Researcher: The target is a CdiI immunity protein domain-containing protein from Geodermatophilaceae.

Its sequence is: MALSLIAEVEALLYRHDPVGINFGDNPDEYRPEAESIVARLPRARSVDDVLALVHEEFVYWFDEDIAGPADRYEDIARDVWAAWLARPSSAS

The starting minibinder is: NILEIILELLEELLNANGDDEIRKIAERAEELFEELIDKNPGKIDPKYYRLIRIAMTKLKELKKNPDKKEIQEYVAFIERLVRRLIKQ

Backbone model:
Amino acid sequence: MALSLIAEVEALLYRHDPVGINFGDNPDEYRPEAESIVARLPRARSVDDVLALVHEEFVYWFDEDIAGPADRYEDIARDVWAAWLARPSSAS
Amino acid sequence: NILEIILELLEELLNANGDDEIRKIAERAEELFEELIDKNPGKIDPKYYRLIRIAMTKLKELKKNPDKKEIQEYVAFIERLVRRLIKQ
Repeated sequence: MALSLIAEVEALLYRHDPVGINFGDNPDEYRPEAESIVARLPRARSVDDVLALVHEEFVYWFDEDIAGPADRYEDIARDVWAAWLARPSSAS
Repeated sequence: NILEIILELLEELLNANGDDEIRKIAERAEELFEELIDKNPGKIDPKYYRLIRIAMTKLKELKKNPDKKEIQEYVAFIERLVRRLIKQ
């Protein structure tokens, strides 16, 4: 089965679980963040751009108190950026 | 009001003794979230519907597993949500 980039980002967000909503039986819980992040990835020019957009999505959903500071998302941003760079060309 | 009652229940949850007390408090808090939704049809921002569902799932998990290990984290999440709804 082919994985989409949205599914890949969804799964890595679920593994990292930055806001504590992974209950074990809800693997699509981070789908809203994954969809928005992937839609925004084409405009990112660096891992720092990815960090900012990831943090913005979590602040939108959970506000700053629950989402926490941007540096909580550094490992997530690195993994998302790596997934973006490793993807097959979208031109196909 | 419903939101202030939930805040009192969250404090009781942190001080609860034993599995049965935890289950009863979590169930009551969950029922109050259901009532909040039922009494405010179409009046809650879609973002908050997701957060309320997450809060109710945390309460369901405490009913299934009244292990206090995660209870402080769950209470903190739910308290922050409730306080934002009060200010709304």

Modeller: Every structure and change in binding described here is predicted, not measured.

Researcher: What do the binder mutations T57W, E73N and R84Y do?

Modeller: They are predicted to destabilize the complex severely. Originally, T57 rests on target F23, E73 grazes target G20, and R84 forms a hydrogen bond to the target's F62 backbone and a salt bridge to its D63. The variant cannot be placed reliably, so there are no new contacts to explain the loss.

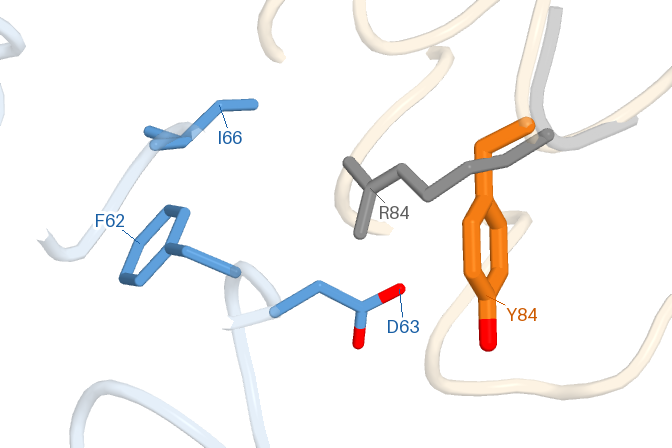
R84Y, overlaid on the earlier pose near target F62, D63 and I66, with the old side chain gray, the new one orange and target residues blue. Here and below, any dashes link polar atoms that lie close in one sampled model; the description keeps to bonds found in a majority of the models.

Researcher: Back on the starting design, what about L51Y and F77W?

Modeller: That pair comes out far behind in the prediction. Y51 keeps leucine's contact with target F62 and adds hydrogen bonds to the target backbone at W61 and F62. W77 bonds to the target's V19 backbone and keeps its I66 contact, but leaves F62. The larger rings may fit poorly despite the added bonds.

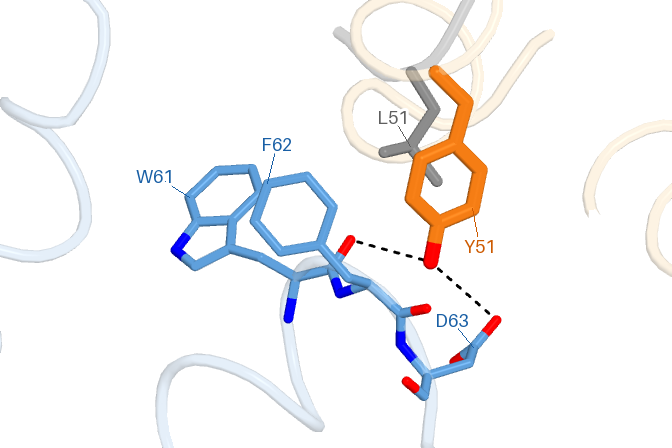
L51Y beside target W61, F62 and D63.

Researcher: And L51K with R84K?

Modeller: Predicted binding diminishes sharply. Both lysines form salt bridges with target D63, but binder positions 84 and 47 lose their hydrogen bonds to the target backbone. K51 also brings a charge against the hydrophobic ring of target F62, which may cost more than a salt bridge repays.

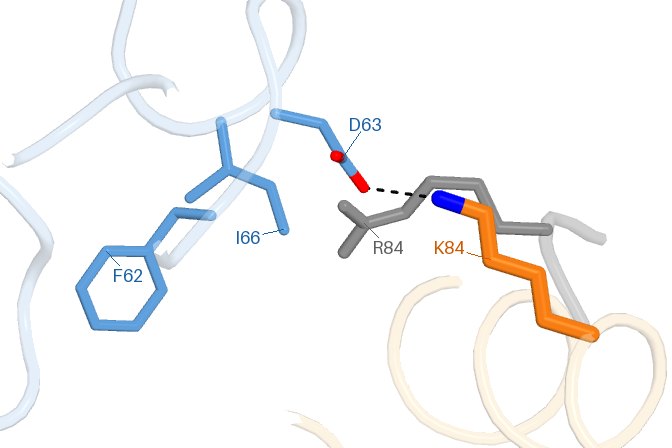
R84K beside target F62, D63 and I66.

Researcher: How do F77M, R80D and R84Q fare?

Modeller: They come out behind in the prediction. M77 retains the hydrophobic contacts and adds target I21, but Q84 gives up arginine's salt bridge and hydrogen bond. D80 puts a negative charge near target D63 and D65, so repulsion plausibly contributes.

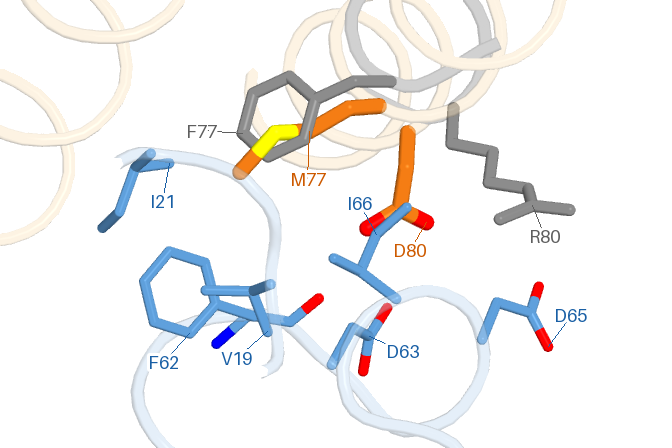
F77M and R80D with target V19, I21, F62, D63, D65 and I66.

Researcher: What happens with R53Y and K58E, on the binder's third helix?

Modeller: They are predicted to diminish binding. Y53 loses arginine's salt bridge to target E29 and finds no steady partner. E58 still lies against target F23, but cannot donate lysine's hydrogen bond to the target's G20 backbone. Either loss could matter, and the starting design remains the current lead.

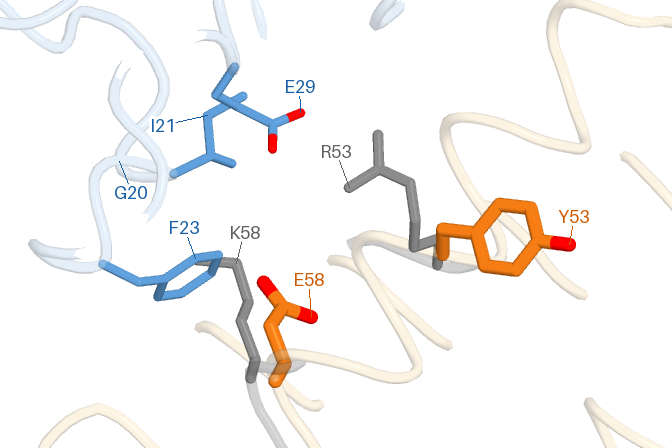
K58E and R53Y with target G20, I21, F23 and E29.

Researcher: The next step combines K47R and R84I.

Modeller: It is predicted to stabilize the complex, and both mutations enter the current lead. Like lysine, R47 lies against target Y60 and W61 and bonds to the Y60 backbone. I84 trades arginine's polar bonds for packing against target D63 and I66, while binder F77 shifts from target F62 to I21. A hydrophobic residue may suit the surface around I66, though neither mutation is tested alone.

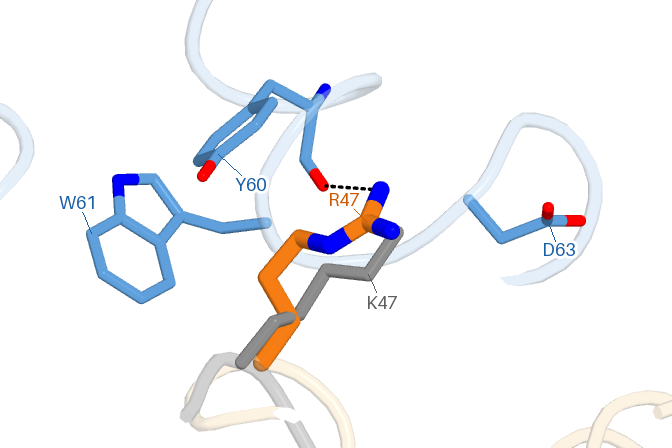
K47R beside target Y60, W61 and D63.

Researcher: On that design, what do F77Y, L81V and I84L do?

Modeller: Predicted binding is essentially unchanged, so they are not kept. Y77 loses target I21 but holds target I66, which V81 only brushes, as leucine did. L84 retains target D63 but not I66. This face of the fourth helix seems to tolerate conservative replacements.

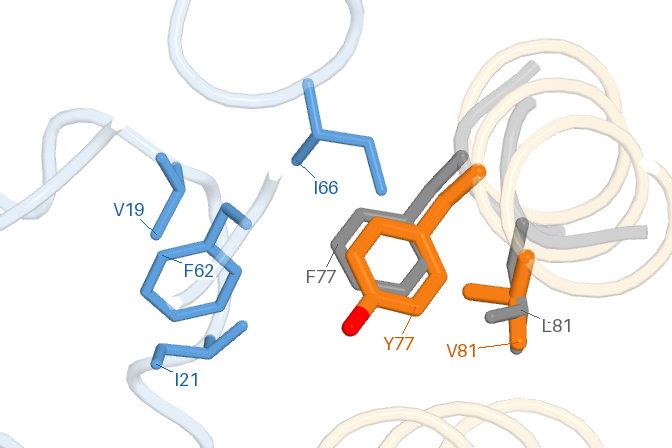
F77Y and L81V with target V19, I21, F62 and I66.

Researcher: What about T57A, E61D and R80L?

Modeller: They come out level in the prediction, and the current lead stays. A57 still meets target F23, and position 61 skims it before and after. L80 covers target D65 and I66 as arginine did, suggesting that packing there can do without a positive charge.

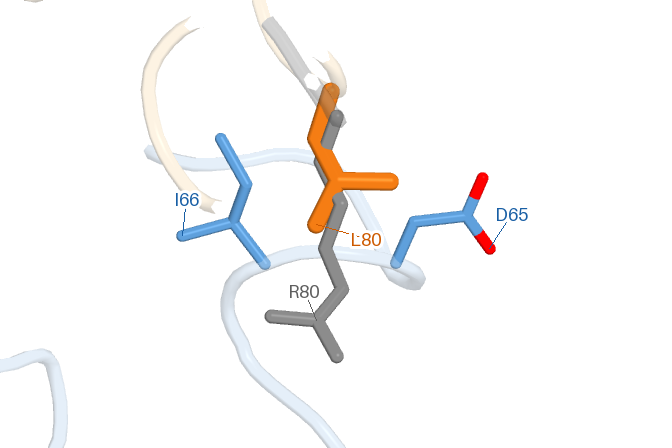
R80L beside target D65 and I66.

Researcher: And F77L with R80A?

Modeller: These are predicted to destabilize the complex greatly. Both smaller side chains still reach target I66, but L77 loses target I21 and A80 loses target D65. Thinner packing may be responsible, and new bonds from binder R47 to target W61 and D63 do not make up the difference.

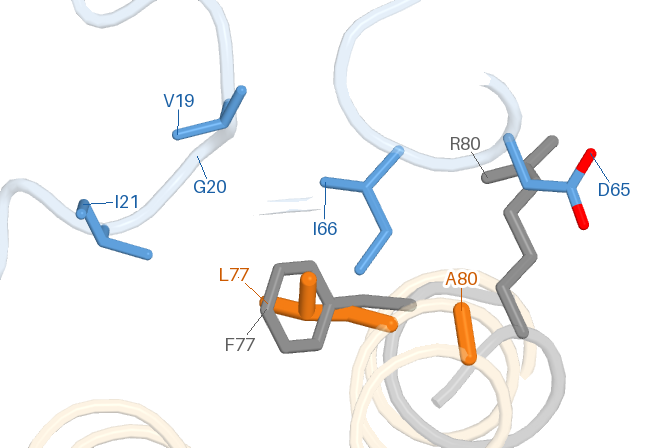
F77L and R80A with target V19, G20, I21, D65 and I66.

Researcher: What follows from K58R, R80K and K87D?

Modeller: The variant falls far behind in the prediction. R58 preserves lysine's contacts with target G20 and F23. However, K80 loses target D65, D87 loses a faint touch on that same residue, and binder F77 leaves target I66. That points tentatively to the fourth helix, which also becomes less positive beside an acidic patch.

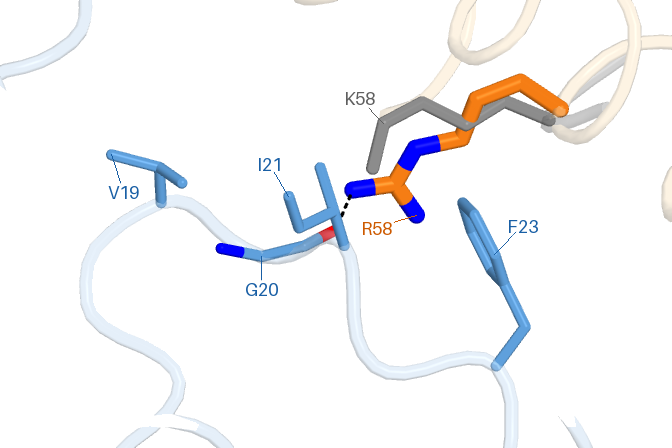
K58R beside target V19, G20, I21 and F23.

Researcher: How does the step with Y48E, R50H and T57D turn out?

Modeller: It is predicted to boost binding, and all three join the current lead. H50 gives up arginine's salt bridges to target E29 and E33, instead nestling against target P32, E33 and W61 with a hydrogen bond to E33. Position 48 has no steady contact either way, and D57 stays on target F23 despite the like charge of target E29 nearby.

Meanwhile, binder R47 gains a hydrogen bond to the target's W61 backbone and a salt bridge to its D63, and binder I54 reaches target F62. The compact histidine may let the helix settle better, but its contribution is not isolated.

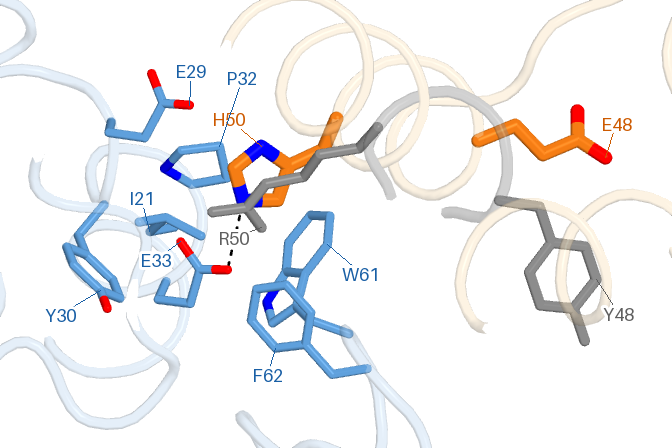
R50H and Y48E with target I21, E29, Y30, P32, E33, W61 and F62.

Researcher: From there, what do R47I, E61P and I84R do?

Modeller: They strongly destabilize the modelled complex, and the binder shifts. I47 still touches target Y60 and W61 but cannot make arginine's polar bonds. P61 leaves target F23, and proline may distort the helix. R84 regains a salt bridge to target D63, without rescuing the combination.

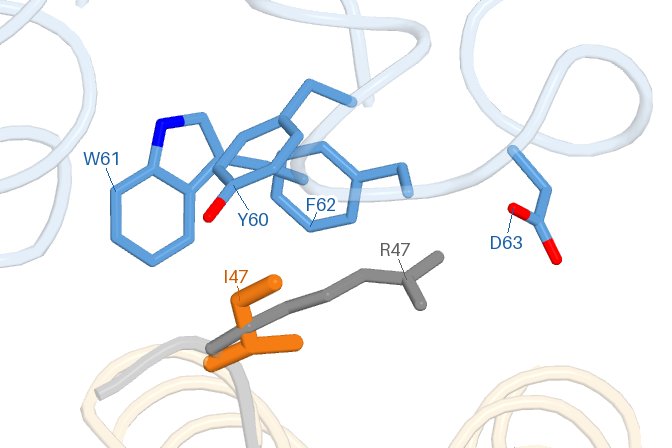
R47I beside target Y60, W61, F62 and D63.

Researcher: What about E12Q and E27D?

Modeller: The prediction shows no real change, and neither is kept. They sit on the binder's first and second helices, with no steady target contact before or after. Binder Y74 loses its contact with target F23, at no apparent cost.

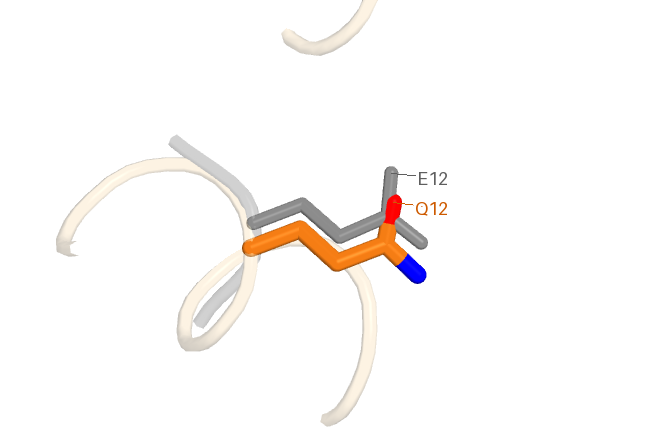
E12Q, with no target residue close enough to be drawn.

Researcher: And V75A with F77L?

Modeller: This pair is predicted to diminish binding. L77 again loses target I21, and binder L81 leaves target I66. Tyrosine at 77 also lost I21 without a penalty, so the aromatic ring may matter more than that particular contact. Position 75 does not engage the target, though alanine could alter the binder's own packing.

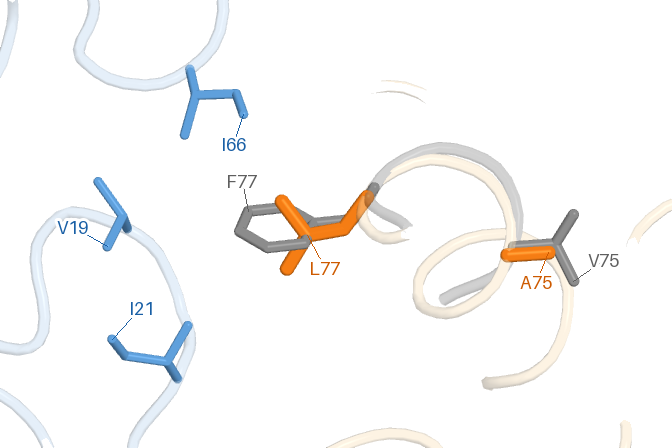
F77L and V75A with target V19, I21 and I66.

Researcher: How do R47E, L51Q and K58I compare with the current lead?

Modeller: They come out far behind in the prediction. E47 hydrogen-bonds to target Y60, but loses arginine's backbone bonds and its salt bridge to target D63. Q51 exchanges packing on target F62 for a bond to the target's W61 backbone. I58 gains target I21 but cannot bond to target G20. Any of these trades could contribute.

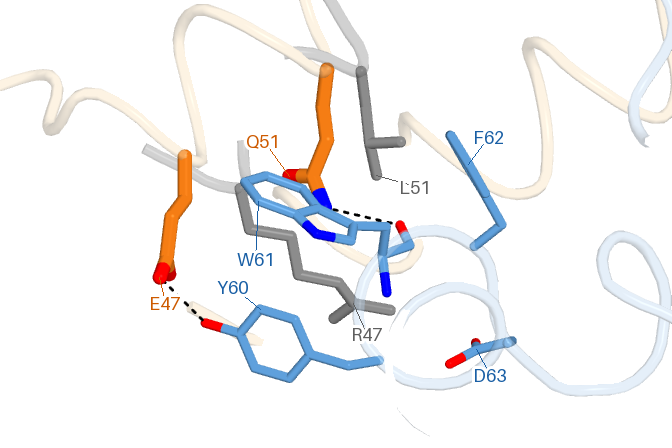
R47E and L51Q with target Y60, W61, F62 and D63.

Researcher: What is the effect of R47A and R80M?

Modeller: Binding is predicted to diminish steeply. A47 retains only a contact with target W61, losing both backbone hydrogen bonds and the salt bridge. M80 keeps target I66 and adds target D65, so shortening residue 47 is the likelier cause.

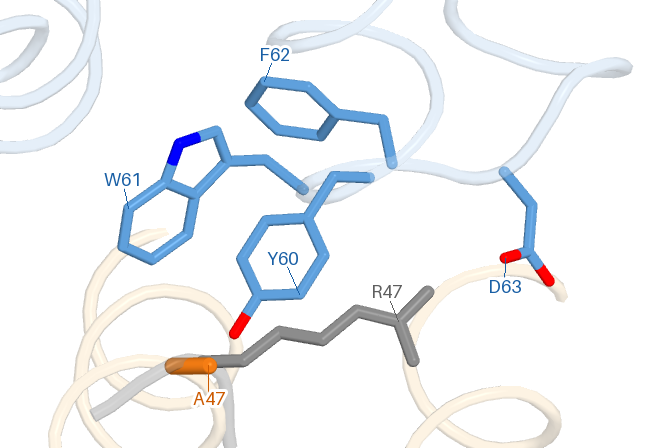
R47A beside target Y60, W61, F62 and D63.

Researcher: And L51E with D57G?

Modeller: They are predicted to destabilize the complex heavily. No dependable binding arrangement emerges, so only the old contacts offer clues. A charge replaces the leucine on target F62, and glycine removes a side chain from target F23 while possibly loosening the helix.

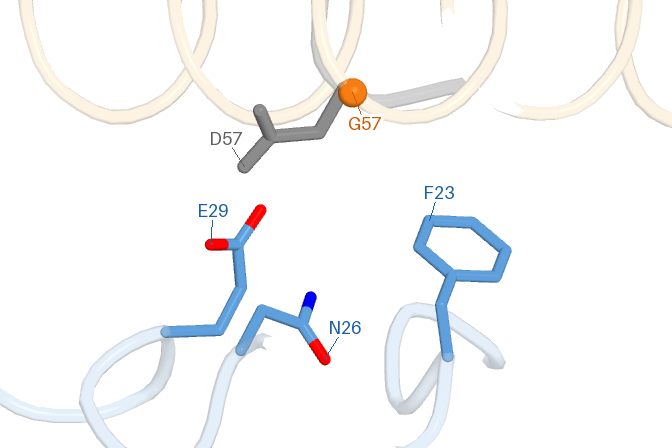
D57G, overlaid on the earlier pose near target F23, N26 and E29.

Researcher: What do D57T, E61H and Y74I give?

Modeller: That variant comes out behind in the prediction. T57 and H61 both maintain contact with target F23, and threonine removes the like charge near target E29. I74, however, no longer reaches F23. The Y74 contact also vanished harmlessly with E12Q and E27D, so the contacts do not fully explain this result.

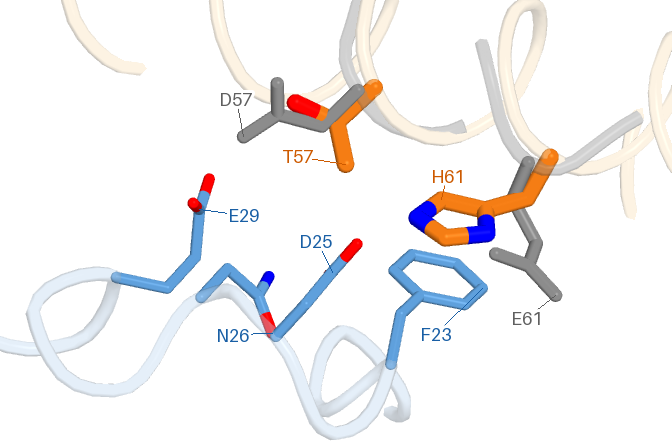
D57T and E61H with target F23, D25, N26 and E29.

Researcher: How about K58Y and K64N?

Modeller: Predicted binding holds about steady, so the current lead is retained. Y58 reproduces lysine's hydrogen bond to the target's G20 backbone and its packing on target F23. N64 loses the salt bridge to target D25, which appears dispensable in this combination.

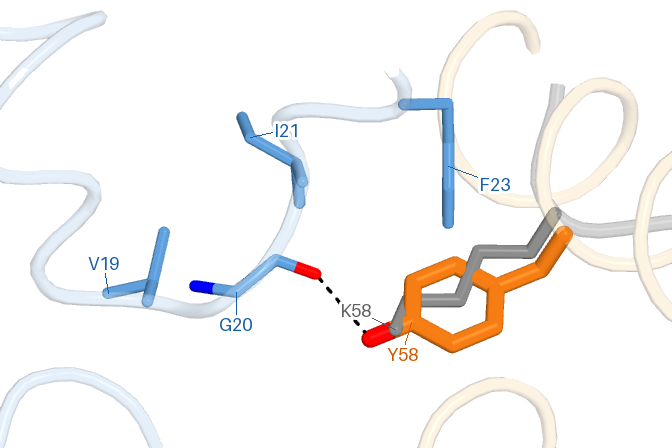
K58Y beside target V19, G20, I21 and F23.

Researcher: Which design is best overall?

Modeller: The one carrying K47R, Y48E, R50H, T57D and R84I. It comes out far ahead of the start in the prediction, with a confidently modelled interface.

Its sequence is: NILEIILELLEELLNANGDDEIRKIAERAEELFEELIDKNPGKIDPREYHLIRIAMDKLKELKKNPDKKEIQEYVAFIERLVRILIKQ

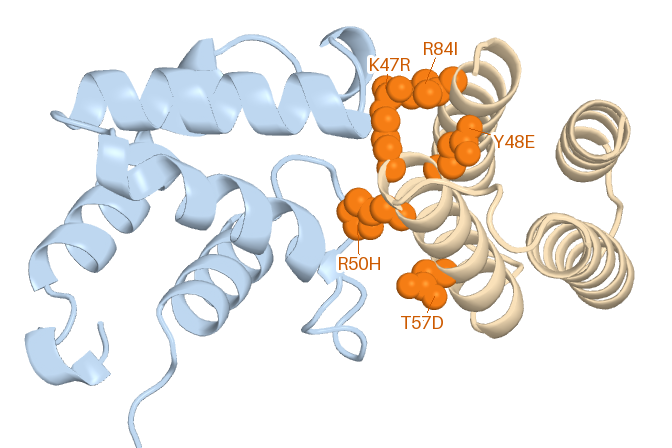
The whole final complex, with the target pale blue, the binder pale orange and side chains that differ from the start as orange spheres.

Researcher: So what does this target want from a binder?

Modeller: The predictions favor two helices covering the target's hydrophobic I21, F23, W61, F62 and I66, with hydrogen bonds to nearby backbone. Because the mutations come in groups, preferences at single positions are inferences.

On the binder's third helix, they favor arginine at 47, which can lie along target Y60 and W61, bond to their backbone and pair with target D63. Histidine at 50 suits the spot beside target P32 and E33, while leucine at 51 and isoleucine at 54 cover target F62. At 58, lysine or tyrosine can both bond to target G20 and rest on target F23, a ring that binder D57, E61 and Y74 also surround.

On the fourth helix, they favor phenylalanine or tyrosine at 77, arginine or leucine at 80 against target I66, and isoleucine or leucine at 84.

The predictions disfavor combinations that replace R47, put a charged, polar or bulky residue at 51, place an acid at 80 near target D63 and D65, or introduce proline or glycine into the third helix. Extra hydrogen bonds and salt bridges do not reliably improve predicted binding when they come at the expense of hydrophobic fit.